# Changing a minibinder against the Lj965 prophage protein

The binder covers an exposed strand of the Lj965 prophage protein, the helix beside it and a loop near the end of the chain. This surface mixes hydrophobic and charged side chains.

The target sequence is: MDLEKLSDNEVDELIDEAKHFFESFTLNVPLGKFNEDHIVLGESSNLKYVWHGYKGRLDTKYSLHIRFKQNNAHLVRLCINGTRHHNYDGTIVEGNHIHLYRYVNNSIVSYAYPLDDYIFNSNDELENAIEKFLQFVHIRTDKNDTSRQALN

The 70-residue starting binder is: WRERFGVTREEYERARRYIEENNLSIVEIMVVFTFSPDGGWIRRVVLLLYNEKTGEYHEFVLYEIDSASQ

Co-folded model of the target and the binder:
Amino acid sequence: MDLEKLSDNEVDELIDEAKHFFESFTLNVPLGKFNEDHIVLGESSNLKYVWHGYKGRLDTKYSLHIRFKQNNAHLVRLCINGTRHHNYDGTIVEGNHIHLYRYVNNSIVSYAYPLDDYIFNSNDELENAIEKFLQFVHIRTDKNDTSRQALN
Amino acid sequence: WRERFGVTREEYERARRYIEENNLSIVEIMVVFTFSPDGGWIRRVVLLLYNEKTGEYHEFVLYEIDSASQ
Repeated sequence: MDLEKLSDNEVDELIDEAKHFFESFTLNVPLGKFNEDHIVLGESSNLKYVWHGYKGRLDTKYSLHIRFKQNNAHLVRLCINGTRHHNYDGTIVEGNHIHLYRYVNNSIVSYAYPLDDYIFNSNDELENAIEKFLQFVHIRTDKNDTSRQALN
Repeated sequence: WRERFGVTREEYERARRYIEENNLSIVEIMVVFTFSPDGGWIRRVVLLLYNEKTGEYHEFVLYEIDSASQ
């Protein structure tokens, strides 16, 4: 598999591959600024990724992505309340979109799609989008079974 | 912040009583995830509180959700 020339099927396989965070960590998602990077491992491929989340102090924009550590190419990037994006083929997507890795005309591009067919919602707060993003790229979060506890 | 963080009335009232009884001020509210390589996560909604008299910070966990499978 050549990370400089992934086919669409290879991209889909890598998105769907089970992954896990390299180390245990605690992630604080405050109301203000958020900027985090964490290493992720693909369980079958043994590829290293960086999971990245960003939100400026202005609470209207945030982004989440996973990129290959080796070449920094983005596999997936979610943009909420971002700028309008112009794809290489002339399609235009508004500020709420998801980018996928595409290899087109001998180059890597980050191709933007509207969110209509994806689990993400432009109204999601960052903390909820984080959970959805981990689900989307199959980073181990395990079960849907949850328990709620009130603590003092 | 109650609506955004999904805090129940009971959880809110417990936090409010704790804050008043200890003369604390609210510094921050945040979602705190704990992730592990073995999978699973814990999601907490946490108040960071401050005591002006002692200069000490306190954390009050409003609730937690454990998605980890064992």

All structures and binding effects here are predicted, not measured. Each round changes the best design so far, called the baseline.

## E to N at position 28, F to H at position 33

In the binder's first strand, E28 grazes target P30, L31 and G32. Binder F33 pairs its backbone with target L27 and packs against L27, V29, E127 and E131. Do these changes cost any binding?

Yes, predicted binding falls, and no reliable pose emerges. Polar histidine may suit the partly hydrophobic patch poorly, but neither change is tested alone.

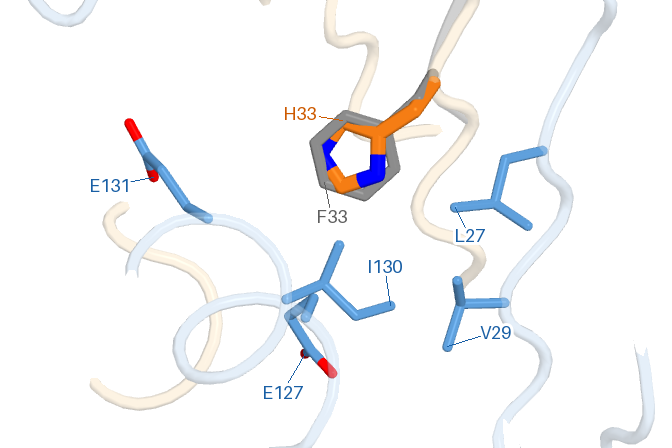
F to H at position 33 near target L27, V29, E127, I130 and E131, with the old side chain gray, the new one orange and the target blue. These views use one predicted model apiece and draw its polar contacts as dashes; the discussion ignores those that don't recur across predictions.

## E to T at position 11

Binder E11, in the helix, forms a salt bridge with target R148. Is the threonine variant worth making for tighter binding?

No, it is predicted to bind worse, and its placement is uncertain. Short, neutral threonine cannot replace the salt bridge, which probably explains the loss.

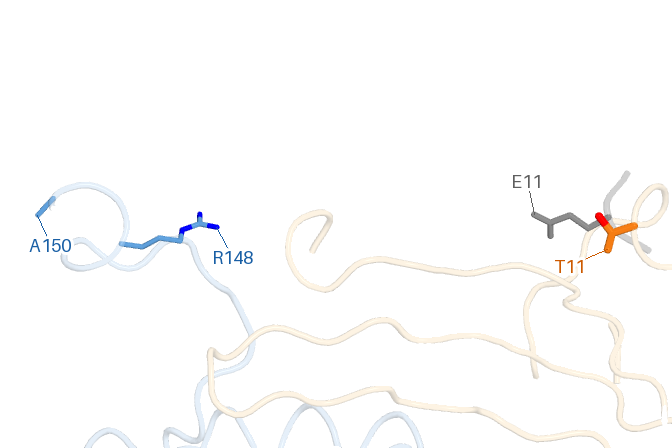
E to T at position 11, with target R148 and A150.

## F to L at position 33, I to V at position 65

Binder F33 lies between the target's strand and helix, while I65, in the third strand, rests on target T146. Do smaller side chains make the binder stickier?

No, it is predicted to be less sticky, with no dependable pose. Both changes trim hydrophobic surface, so either could loosen the packing.

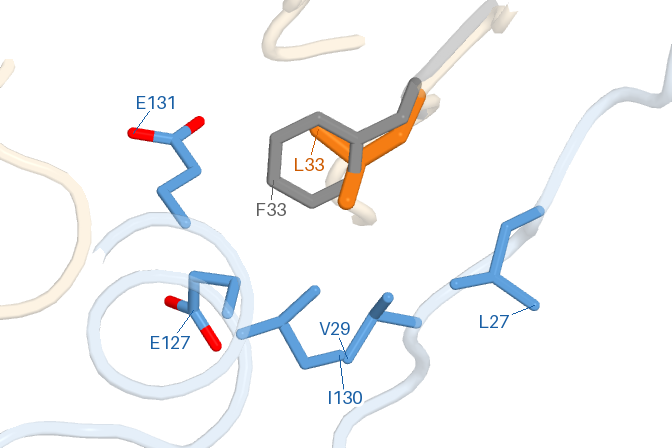
F to L at position 33, with target L27, V29, E127, I130 and E131.

## R to K at position 4

From a loop, binder R4 packs on target L31 and E125 and forms salt bridges with D59, E125 and E127. How does binding shift, if at all, with lysine?

Predicted binding shifts downward, and the pose is unresolved. Lysine keeps the charge, so arginine's reach and broad hydrogen-bonding tip may matter too.

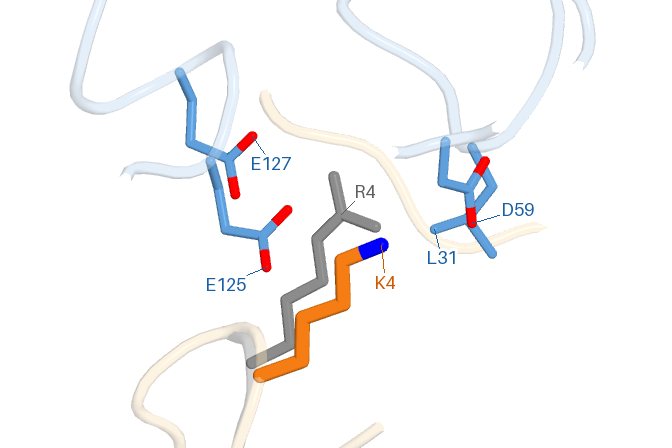
R to K at position 4, with target L31, D59, E125 and E127.

## V to L at position 31

Binder V31, in the first strand, pairs its backbone with target V29 and packs on E127. Could leucine weaken the interaction?

Yes, weakening is predicted, without a trustworthy pose. Valine favors strands and may fit where a longer side chain crowds the target.

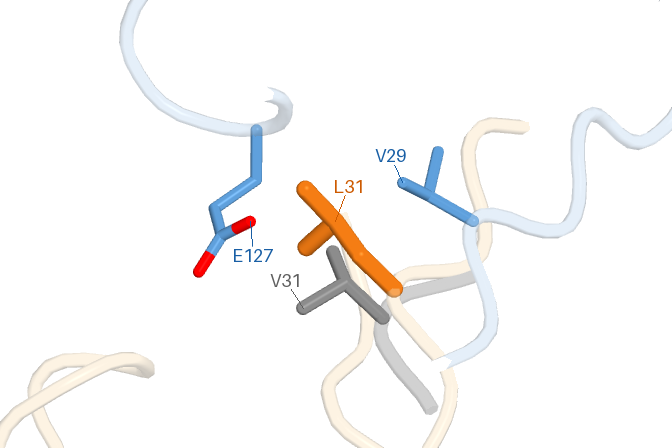
V to L at position 31, with target V29 and E127.

## T to M at position 34, F to Y at position 60

Binder T34, in the first strand, only brushes target F25 and T26. Binder F60, in the third, packs on target N152. Is binding worse or better with these changes?

It is predicted to be better, and both join the baseline. M34 packs on target T26, while Y60 has no lasting contact. Methionine's reach may help, though the two changes cannot be separated.

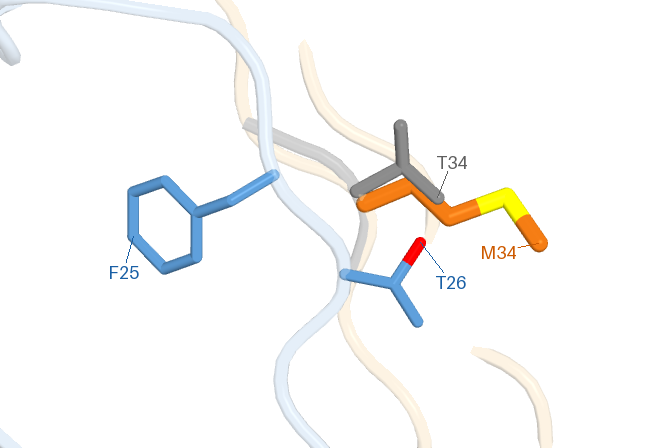
T to M at position 34, with target F25 and T26.

## R to D at position 4

In this baseline, binder R4 forms salt bridges with target E125 and E127. Does aspartate cost any binding?

Yes, binding is predicted to drop. D4 puts negative charge near target E125, and binder M30 loses its packing on target N28. Repulsion probably compounds the loss of arginine's contacts.

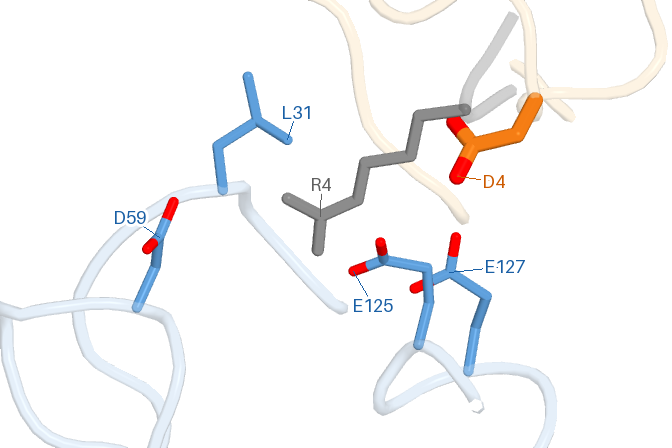
R to D at position 4, with target L31, D59, E125 and E127.

## V to A at position 32, F to I at position 35

In the first strand, binder V32 skims target T26, L27 and N28. Binder F35 pairs with the backbone of target F25 and packs on F21, F25, L27 and L134. Is this variant worth synthesizing?

No, predicted binding is worse. I35 keeps the backbone pairing and touches F21 and F25, but loses L27 and L134. It probably underfills this hydrophobic site, although A32, which still only skims the target, may also weaken the strand.

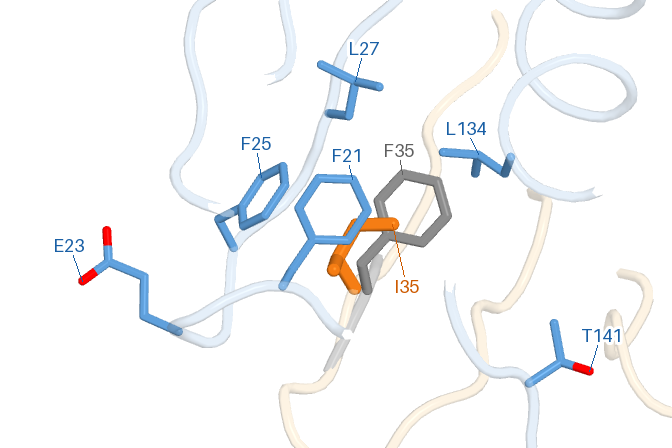
F to I at position 35, with target F21, F25, L27 and L134.

## R to K at position 4, D to E at position 38

Binder R4 bridges target E125 and E127, while loop residue D38 grazes target R140. Do these charge-preserving changes make the binder stickier?

No, it is predicted to be far less sticky, and no clear pose forms. Lysine already hurt on its own, making it the likelier cause.

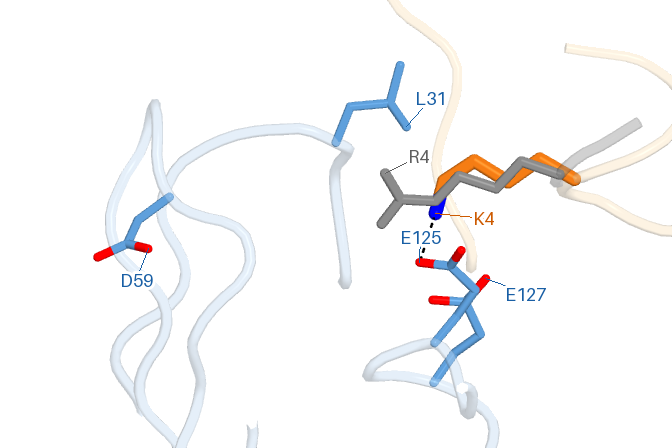
R to K at position 4, with target L31, D59, E125 and E127.

## V to F at position 31, A to L at position 68

Binder V31 sits against target V29 and E127, while A68, in the tail, has no consistent contact. Which way does binding shift with larger side chains?

Predicted binding shifts sharply downward, leaving the pose uncertain. Crowding at position 31 would fit the earlier leucine result, though binder L68 may contribute.

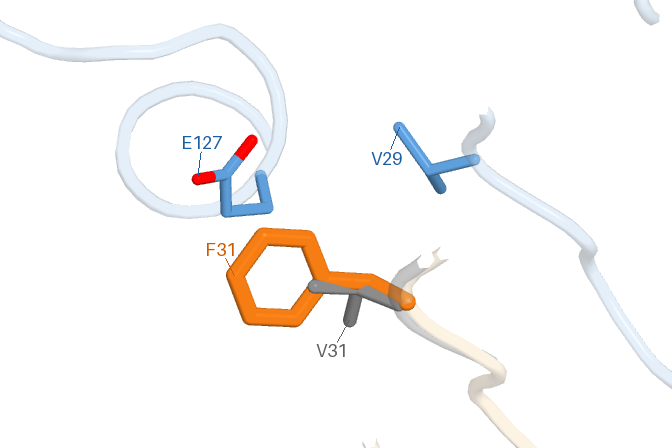
V to F at position 31, with target V29 and E127.

## R to M at position 4, S to D at position 67

Binder R4 pairs with target E125 and E127, and S67, in the tail, lightly touches target D142. Could these changes weaken the interaction?

Yes, a large loss is predicted, with no reliable placement. Methionine cannot form salt bridges, and binder D67 might repel target D142. Either could be responsible.

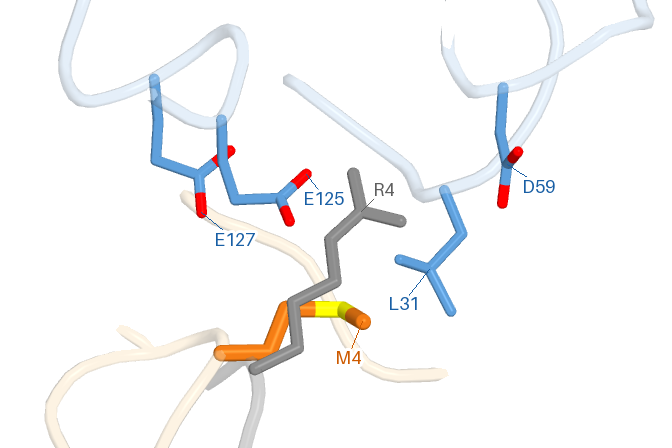
R to M at position 4, with target L31, D59, E125 and E127.

## G to Y at position 40

Binder G40, in the second strand, makes no regular target contact. Is binding worse or better with tyrosine?

It is predicted to be better, so Y40 enters the baseline. The tyrosine only grazes target D142, but binder G39 gains a backbone hydrogen bond with D142, and binder W41 gains hydrogen bonds to D142's backbone and to N144. Replacing flexible glycine may steady this stretch against the target loop.

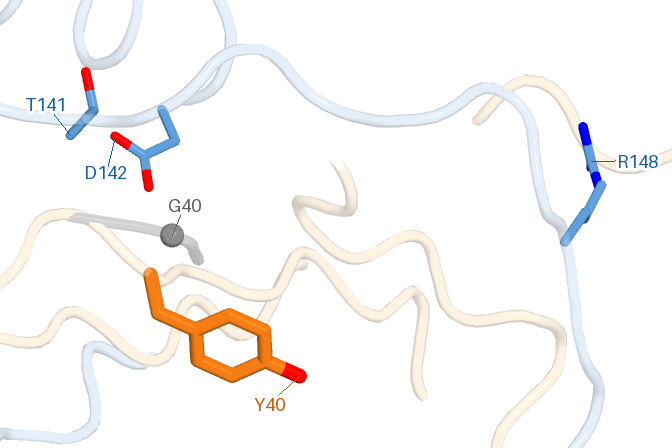
G to Y at position 40, with target T141, D142 and R148.

## W to Y at position 41, E to R at position 59

Binder W41 packs on target E131, T141, D142 and N144, hydrogen bonding with the last two. Binder E59, in the third strand, has no stable contact. Do these changes cost any binding?

No, predicted binding improves, and both are carried forward. Y41 hydrogen bonds to target E131 and T146 while packing on them and T141, and R59 hydrogen bonds to target N28. Binder R43 and I65 gain packing on T146, although D38, E64 and I65 lose contacts with target R140, Q149 and N144, respectively. The new polar links may outweigh the losses, but neither change can take sole credit.

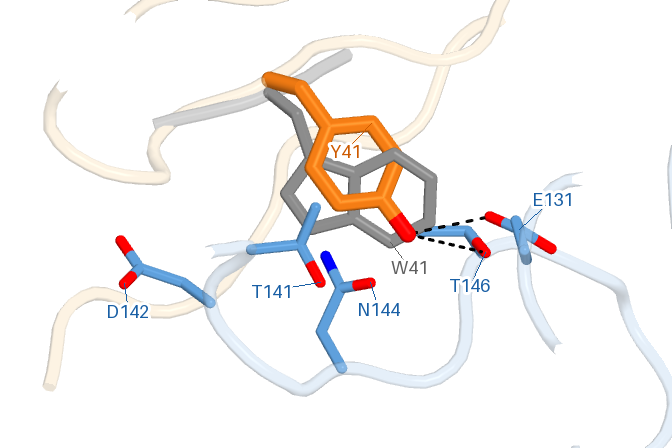
W to Y at position 41, with target E131, T141, D142, N144 and T146.

## D to V at position 66, A to P at position 68

Binder D66, in the third strand, hydrogen bonds through its backbone to target N144, and A68 brushes target D142 and N144. Is this variant worth making for tighter binding?

Probably not, since predicted binding is about unchanged, and the baseline stays. V66 pairs with target S147's backbone and P68 packs on D145, while binder Y41 and R43 lose packing on target T146. Gains and losses may cancel.

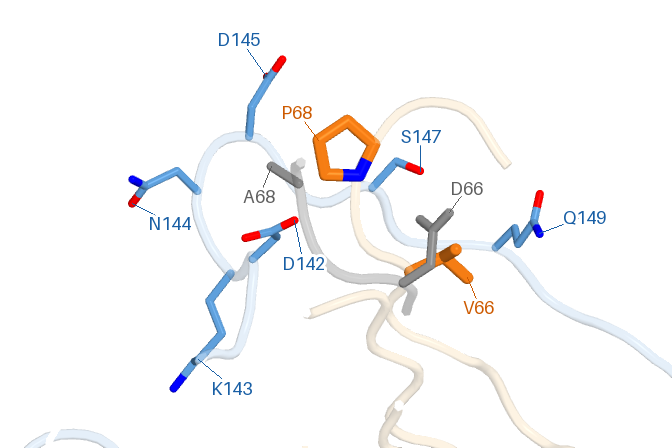
D to V at position 66 and A to P at position 68, with target D142, N144, D145 and S147.

## Q to N at position 70

Binder Q70 ends the chain and has no persistent target contact. Does asparagine make the binder stickier?

No, it is predicted to be about equally sticky, and is not kept. N70 also stays free. Binder E28 gains contacts with target L31 and G32, without apparent benefit.

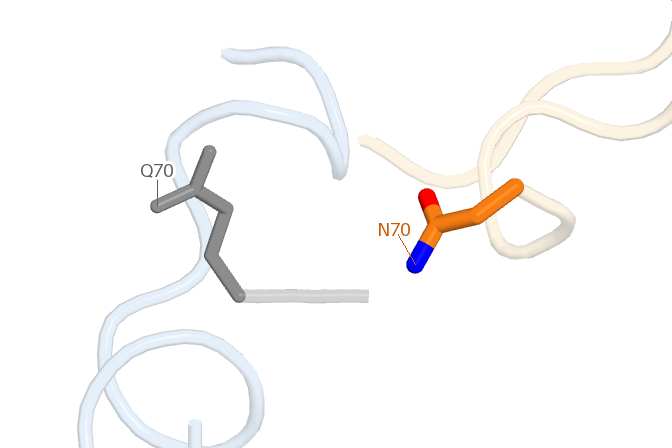
Q to N at position 70, with the old binder laid onto the new pose and no target residue close enough to draw.

## D to E at position 38, Q to K at position 70

Binder D38 grazes target R140 and D142, while Q70 is free. Does binding shift with these changes?

Predicted binding hardly shifts, so the baseline stands. E38 grazes the same residues and K70 finds no partner. This tolerance further implicates K4 in the earlier loss involving binder E38.

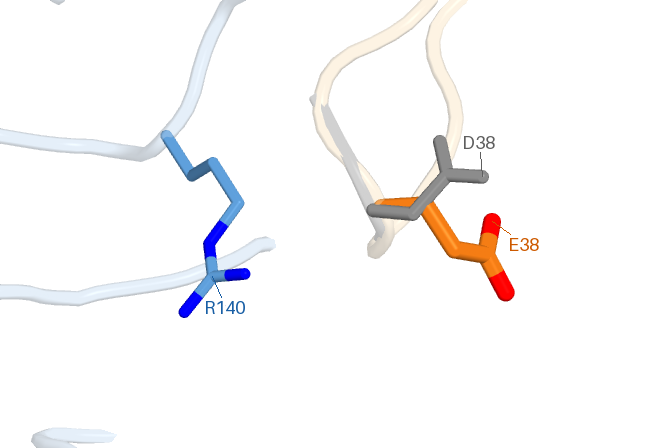
D to E at position 38, with target R140.

## E to Q at position 64, Q to N at position 70

Neither binder E64, in the third strand, nor Q70 holds a target contact. Could these changes weaken the interaction?

That is unlikely, as predicted binding stays similar, and neither is adopted. Q64 pairs with target Q149's backbone and binder V61 packs on target L151, while N70 stays free. Lost packing by binder Y41 and R43 may offset these gains.

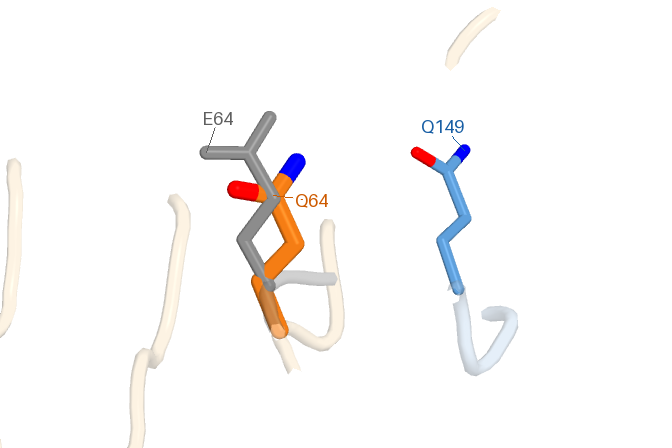
E to Q at position 64, with target Q149.

## What this target wants from a binder

The best design carries M34, Y40, Y41, R59 and Y60, and is predicted to bind far better than the start, with a confidently modelled interface.

Its sequence is: WRERFGVTREEYERARRYIEENNLSIVEIMVVFMFSPDGYYIRRVVLLLYNEKTGEYHRYVLYEIDSASQ

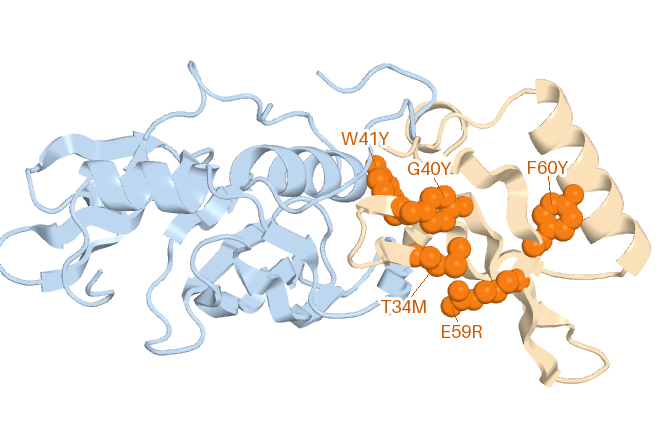
The final complex, with the target pale blue, the binder pale orange and side chains that differ from the start as orange spheres.

The predictions favor a binder strand whose positions 31, 33 and 35 pair with target V29, L27 and F25. Compact valine suits position 31, and phenylalanine appears to suit 33 and 35, though both were only replaced alongside other changes. Around this core, they favor arginine at 4 for target E125 and E127, and glutamate at 11 for target R148.

Tyrosine at binder position 40 is favored, apparently through its neighbors' contacts. M34 with Y60, and Y41 with R59, are supported as pairs.

The predictions argue against replacing binder R4, even with lysine, removing E11's charge, enlarging V31 or shrinking the core rings. The changes tried from position 64 onward bring no predicted gain, even when they add contacts.